The surface this binder covers is broad and greasy. On the target, a DUF4166 domain-containing protein, it runs from helical leucines and alanines, across strands bearing phenylalanine and tryptophan, to loops rich in proline and leucine.

The target sequence: MLAARARACRPAVVSLYRRLLGSDFDRLPPLLRDMHAGDAVLTAAGEAVVERGANRLARLLASAAGFPPAGRYGLQVTFTPTGDAEVWTRRYGDHVMTSRLAAQRGRLVERFGPFRFAFTLTADAAGLAQHDAGWWCLGVPLPRWLGPRTLAREWQADGRFCLDVAIELPLLGLMVAYRGWLVPIGAASEA

The starting design was a 63-residue minibinder, with an aspartate-rich tail followed by two helices: MDDDDDDDDDDDDDSGQSRRSRKRFRKFFRLFKAYLKEIEDYFEDNGDDGDIEFLKALSALLA

This is the structural model for those sequences.
């Protein structure tokens, strides 16, 4: 064993996504693996288009959840490893969303106030997909038929990290959708 | 100053953002309760009695 070789190699720096995906992590396209490496602070920049649904309550919920209004934005995302979790700071123009992501029992978990949302991840050469896997309020599990339905994908195309997310609410329809692309800071810029 | 809920005087260097996040969470809760009421009304017309009682219990917990 290379016992106590270096403190900088502590397990606390182990990639969140590698822990969640296991060997499937290595099936991801290279840029997705780089973006989810989780071994250092990484910043990426690009563009995103944000859409909102038509239902008034869904639109208000989206705003209260911190999603930007519909529009086209410059997007900057910083991935900050923090212990066994990651903090994602998304900047859509002047709007900032901060999320803390962790692993629990093989699932990606995100807290939002008293709410907790869990997702399973799948990965292959085509990219990464995220699937709803439960949600809670104040520790009480909530039924899936009541919760948001999330379609989330990431893939690599044309040297870019691409993403597509849609969140729908039962009865109310689409809450928010956003799609876009990122490249790591320091990559050749698109001209 | 650490007593304002809607002010930029939080202990964190992102204090204004943190306070705005808490205010957004409170607003989100009010809207979420409105959403539960919408679903409850839908189920009163078409739904399961067990689902309605769950929704009422959840609303009370969030009160």
């Amino acid at each position: 064993m290379l016992a106590a070789r270096a403190r900088a190699c502590r397990p606390a720096v182990v990639s969140l996504y590698r822990r969640l995906l296991g060997s499937d992590f290595d099936r991801l396209p290279p840029l997705l693996r780089d973006m989810h490496a989780g071994d250092a602070v990484l910043t990426a920049a690009g563009e995103a288009v944000v859409e909102r649904g038509a239902n008034r309550l869904a639109r208000l919920l989206a705003s209260a959840a911190g999603f930007p209004p519909a529009g086209r934005y410059g997007l900057q995302v910083t991935f900050t490893p923090t212990g066994d979790a990651e903090v994602w700071t998304r900047r859509y123009g002047d709007h900032v969303m901060t999320s803390r992501l962790a692993a629990q029992r093989g699932r990606l978990v995100e807290r939002f106030g008293p709410f907790r949302f869990a997702f399973t991840l799948t990965a292959d050469a085509a990219g990464l997909a995220q699937h709803d896997a439960g949600w809670w309020c104040l520790g009480v599990p909530l039924p899936r038929w009541l919760g948001p339905r999330t379609l989330a994908r990431e893939w690599q195309a044309d040297g870019r990290f691409c993403l597509d997310v849609a969140i729908e609410l039962p009865l109310l329809g689409l809450m928010v959708a956003y799609r876009g692309w990122l490249v790591p800071i320091g990559a050749a810029s698109e001209a | 100053m650490d007593d304002d809920d809607d002010d930029d005087d939080d202990d964190d260097d992102d204090s204004g953002q943190s306070r705005r996040s808490r205010k957004r969470f409170r607003k989100f809760f009010r809207l979420f309760k409105a959403y539960l009421k919408e679903i409850e009304d839908y189920f009163e017309d078409n739904g399961d009695d067990g689902d309605i009682e769950f929704l009422k219990a959840l609303s009370a917990l969030l009160a």

All structures and binding effects described here were computed, and none has been checked by experiment.

The first candidate changed binder Arg24 to Thr, Tyr35 to Phe and Phe54 to Leu. When these edits were introduced into the starting design, predicted binding weakened. Arg24 had rested against target Ala64 and Gly66, and Phe54 against target Pro143, while Tyr35 had hydrogen-bonded to the target backbone at Leu146 and Pro170. Phenylalanine lacks the hydroxyl for such bonds, but the candidate could not be placed reliably, and any of the edits could have been responsible. The start remained the working design, the best so far and the basis for the next edit.

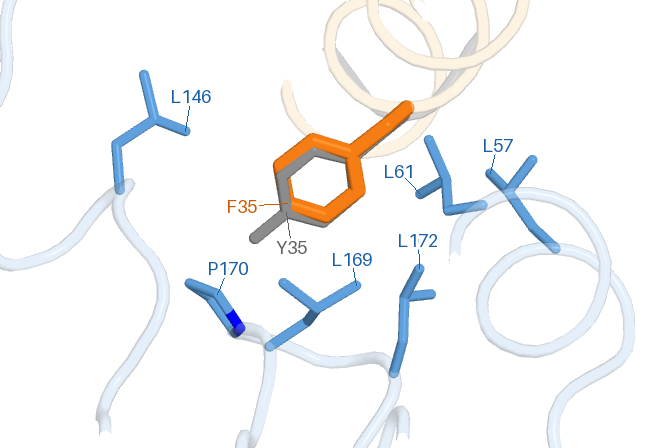
Binder Tyr35 to Phe near target Leu146, Pro170 and Leu172, with the old side chain gray, the new one orange and target residues blue. Here and below, any dashes link polar atoms that lie close in one sampled model; some don't hold up in repeat predictions, and the text doesn't count them.

With Asp5 to Ser in place, the binder was predicted to match the working design. Neither side chain kept a lasting contact with the target from this spot in the tail, and the edit was dropped.

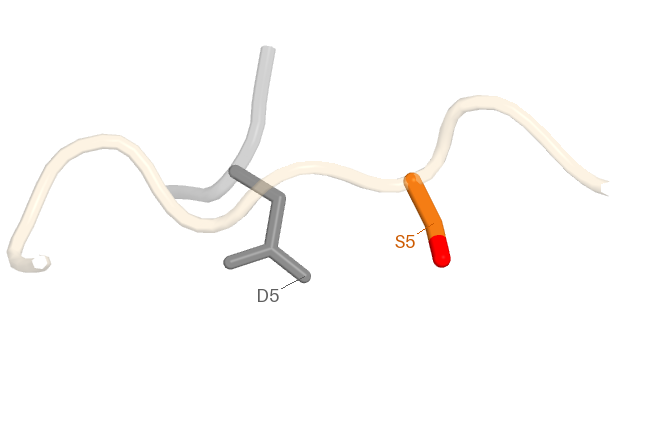
Binder Asp5 to Ser, with the old binder laid onto the new pose and no target residue close enough to draw.

The complex formed by the target and the binder bearing Leu62 to Lys was likely looser than with the working design. Leu62, at the end of the second helix, had only grazed target Cys137 and Leu138. A charge may be unwelcome beside those nonpolar residues, though the modeled placement was too uncertain to show it.

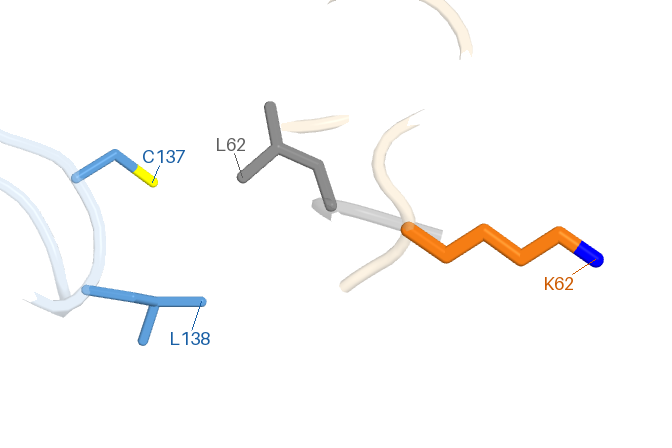
Binder Leu62 to Lys beside target Cys137 and Leu138.

If tested, binder Asp51 to Arg should come out ahead of the working design. Both residues leaned on target Trp145 from the second helix, but arginine's long chain and flat, positive tip may suit an aromatic ring better than a short acid does. Binder Phe54 also gained contact with that tryptophan, while Tyr35 lost its hydrogen bond to target Pro170. Arg51 was carried forward.

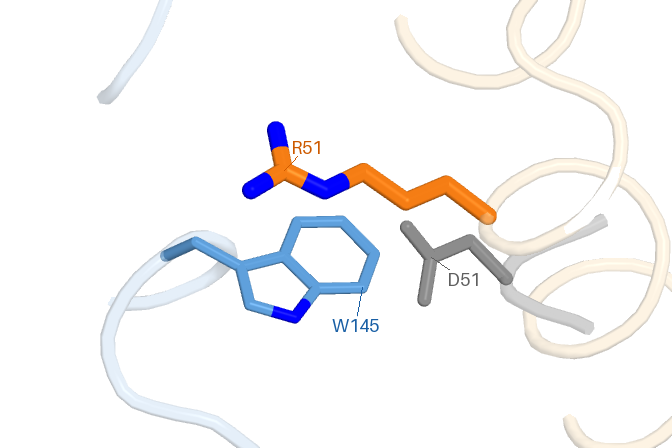
Binder Asp51 to Arg beside target Trp145.

When Phe25 to Tyr, Leu31 to Gly and Tyr42 to Arg were introduced into the working design's first helix, modeled binding weakened. Tyr25 kept contact with target Gly113 but lost Phe112. Leu31 had nestled among target Leu57, Leu60 and Leu61, which glycine could hardly reach. Arg42 stayed against target Leu171 and added a hydrogen bond to its backbone, and binder Tyr35 and Phe43 picked up contacts nearby. The lost packing, perhaps with glycine's tendency to loosen helices, seems to have outweighed those gains.

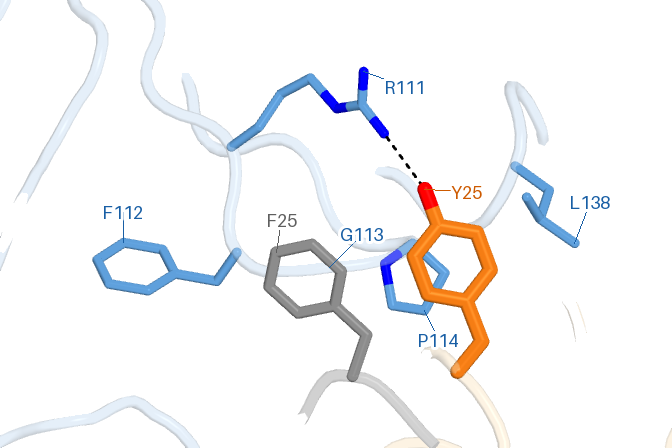
Binder Phe25 to Tyr near target Phe112, Gly113 and Pro114.

With Arg24 to Leu, Phe28 to Trp and Phe32 to Val in place, the binder was predicted to underperform the working design by a wide margin. Arg24 had only skimmed the surface, but Phe28 had sat among target Leu61, Ala64, Ala65, Phe112 and Phe115, and Phe32 against target Phe115 and Trp135. Enlarging one ring and removing the other plausibly spoiled a close fit, although no dependable arrangement emerged to confirm this.

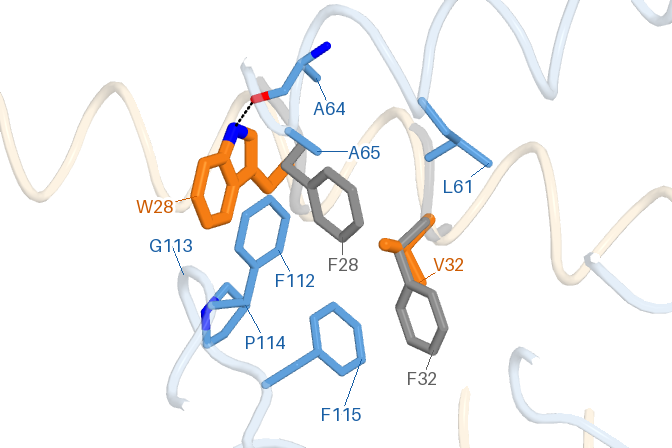
Binder Phe28 to Trp and Phe32 to Val near target Leu61, Ala64, Phe112 and Phe115.

With the binder bearing Asp8 to Ile, the modeled complex was likely no different in strength from the working design's. The greasier side chain found no regular partner on the target, just as the aspartate had found none, so Asp8 stayed.

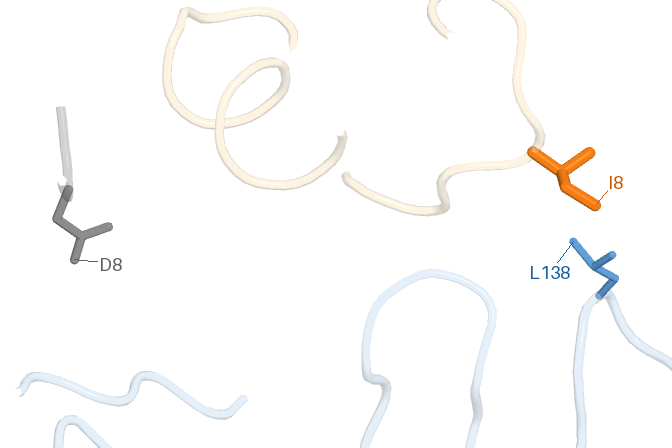
Binder Asp8 to Ile near target Leu138, with the old binder laid onto the new pose.

Put to a test, binder Ile39 to Val would be expected to beat the working design. From the first helix, isoleucine had touched target Leu146 and Leu171; valine, one carbon smaller, retained Leu146. The contacts do not explain the gain. Val39 joined the working design.

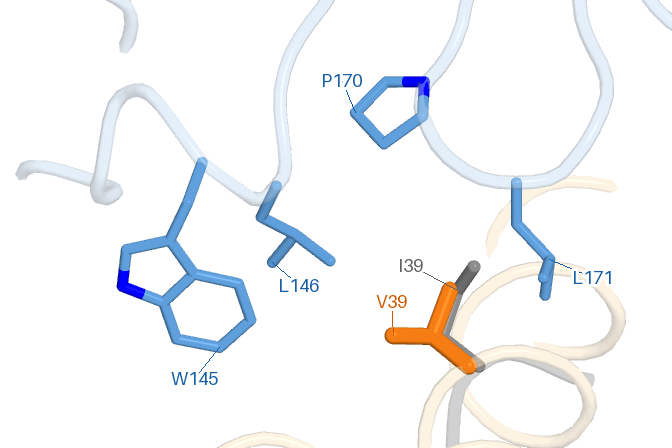
Binder Ile39 to Val near target Trp145, Leu146, Pro170 and Leu171.

When Phe25 to Lys, Glu38 to Leu and Tyr42 to Leu went into the working design, predicted binding fell sharply. Lys25 gave up the ring's hold on target Phe112 and Gly113, and Leu42 merely brushed target Leu171, where tyrosine had sat firmly. Position 38 was marginal before and after, and binder Phe29 lost contact with target Cys137. Removing the aromatic rings is the likeliest cause, though their shares cannot be separated.

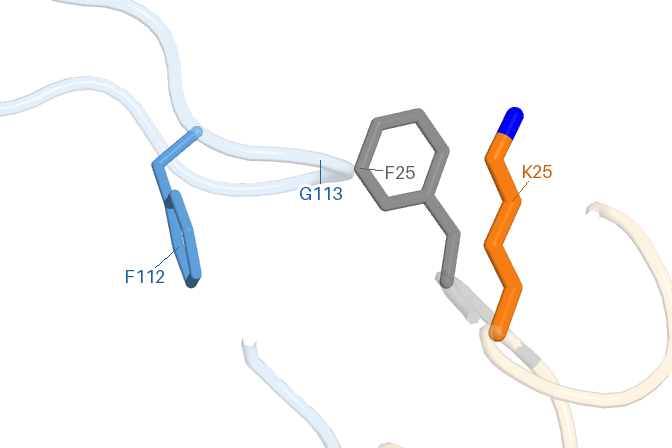
Binder Phe25 to Lys beside target Phe112 and Gly113.

Carrying Asp6 to Ile, the binder matched the working design in predicted binding. This tail position did not settle on the target with either residue, and the candidate was set aside.

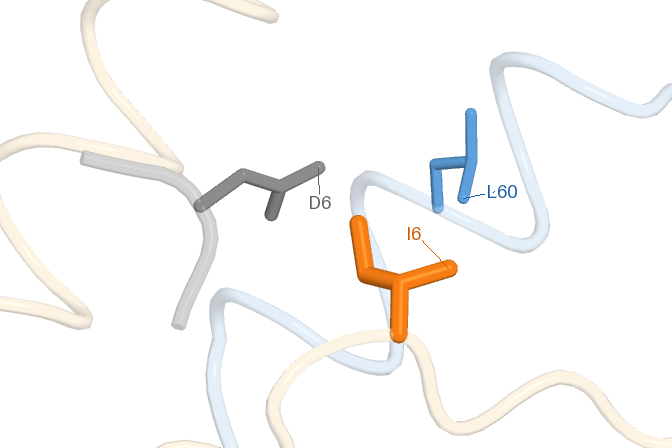
Binder Asp6 to Ile near target Leu60, with the old binder laid onto the new pose.

Binder Asp5 to Ser then came up again, now alongside Arg51 and Val39, and the complex was expected to be about as tight as the working design's. Position 5 still had no consistent partner on the target, and the aspartate remained.

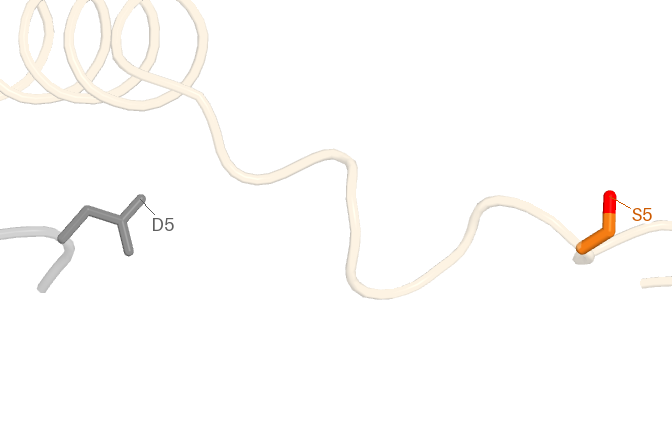
Binder Asp5 to Ser, with the old binder overlaid on the new pose and no target residue within drawing range.

If binder Tyr35 to Leu were tested, it should finish far behind the working design. The tyrosine had lain against target Leu146 and Leu172 while hydrogen-bonding to the backbone of Leu146. Leucine is greasy too, but shorter and unable to make that bond. This lone edit marked Tyr35 as important, though without a trustworthy placement for the candidate, the roles of ring and hydroxyl remained unresolved.

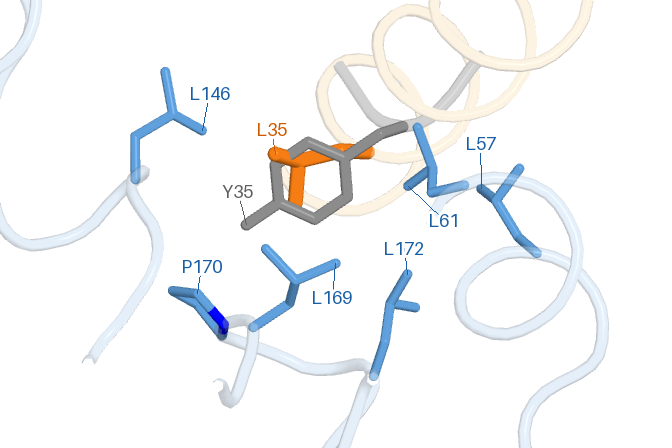
Binder Tyr35 to Leu, laid onto the earlier design's pose, near target Leu146, Pro170 and Leu172.

When Asp3 to Tyr, Asp6 to Ile and Phe43 to Tyr were introduced into the working design, computed binding improved. Tyr3 reached target Leu60, giving the tail a nonpolar contact that aspartate had lacked. Ile6 stayed unengaged, Tyr43 met target Trp145 as phenylalanine had, and binder Phe29 lost contact with target Cys137. Since Asp6 to Ile had been neutral alone, one or both tyrosines probably helped. All three edits were carried forward.

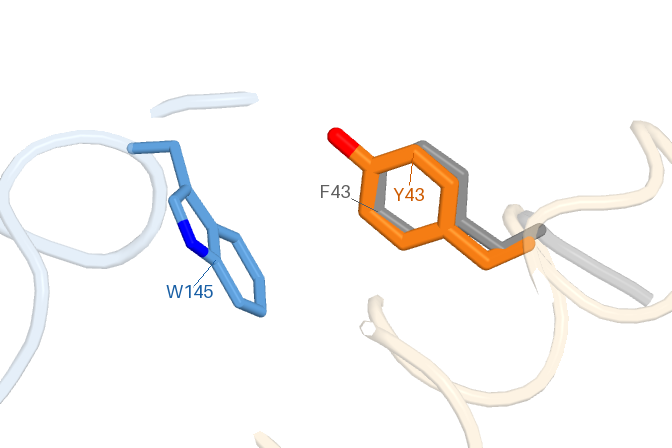
Binder Phe43 to Tyr beside target Trp145.

With Tyr3 to Phe, Phe25 to Tyr and Leu62 to Asp in place, the binder was predicted to underperform the working design. Phe3 let go of target Leu60, while Tyr25 kept both target Phe112 and Gly113. Leu62 had pressed against target Cys137, whereas aspartate only grazed Leu138. New contacts from binder Arg24, Leu61 and Ala63 apparently did not compensate. As with lysine earlier, a charge at position 62 may have hurt, but here it was not isolated.

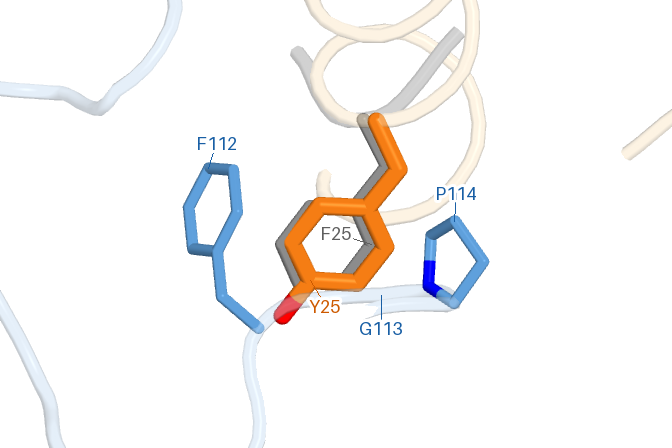
Binder Phe25 to Tyr beside target Phe112, Gly113 and Pro114.

The complex formed by the target and the binder bearing Phe28 to Gln, Phe32 to Leu and Phe54 to Met was predicted to be far looser than with the working design. Gln28 hydrogen-bonded to the backbone of target Ala64 and touched Pro114, but abandoned target Leu61, Ala65, Phe112 and Phe115. Leu32 and Met54 kept their predecessors' partners, while binder Phe25 and Phe29 shifted off target Phe112 and Phe115, respectively. A polar residue at position 28 may have unsettled the whole aromatic cluster, though the other edits could have contributed.

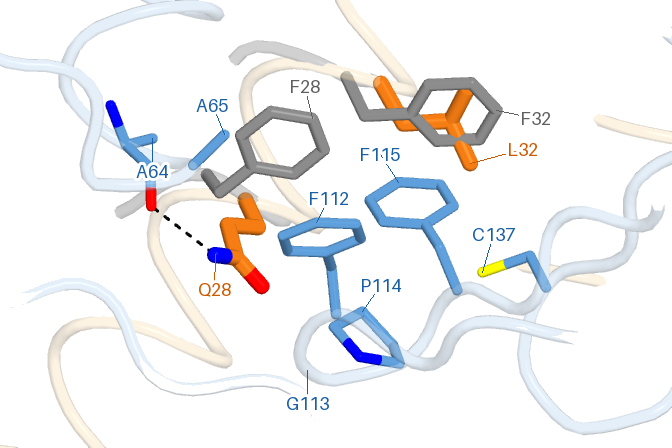
Binder Phe28 to Gln and Phe32 to Leu near target Ala64, Pro114, Phe115 and Cys137.

The best design overall combined Asp3 to Tyr, Asp6 to Ile, Ile39 to Val, Phe43 to Tyr and Asp51 to Arg. It was predicted to bind far better than the start, with a confidently modeled interface.

Its sequence: MDYDDIDDDDDDDDSGQSRRSRKRFRKFFRLFKAYLKEVEDYYEDNGDDGRIEFLKALSALLA

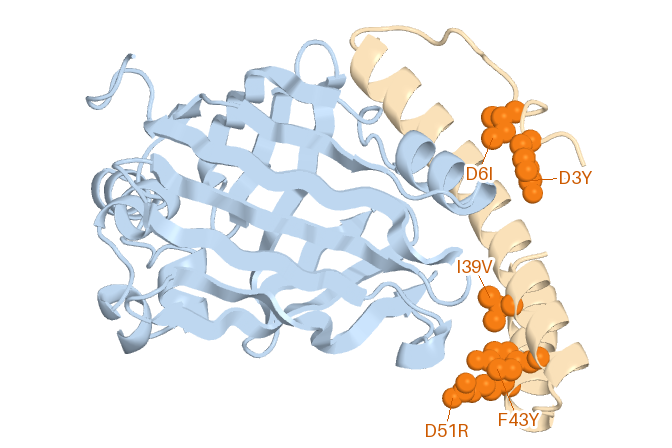
The whole final complex, with the target pale blue, the binder pale orange and side chains that differ from the start as orange spheres.

Against this target, the predictions favor a helical face rich in aromatic and nonpolar side chains. Binder phenylalanines 25, 28, 29 and 32 cover the patch around target Phe112 and Phe115, and binder Leu31 meets the target's helical leucines. Binder Tyr35 supplies both a ring and a hydrogen bond at target Leu146, with a compact Val39 alongside and Tyr42 on target Leu171. Around target Trp145, the favored binder has rings at 43 and 54 and arginine rather than aspartate at 51. Tyrosine at binder position 3 may add a foothold, while single edits at 5, 6 and 8 made little difference. The predictions argue against leucine at 35, a charge at 62, and combinations that strip large nonpolar side chains from the first helix, even when a new hydrogen bond comes in exchange.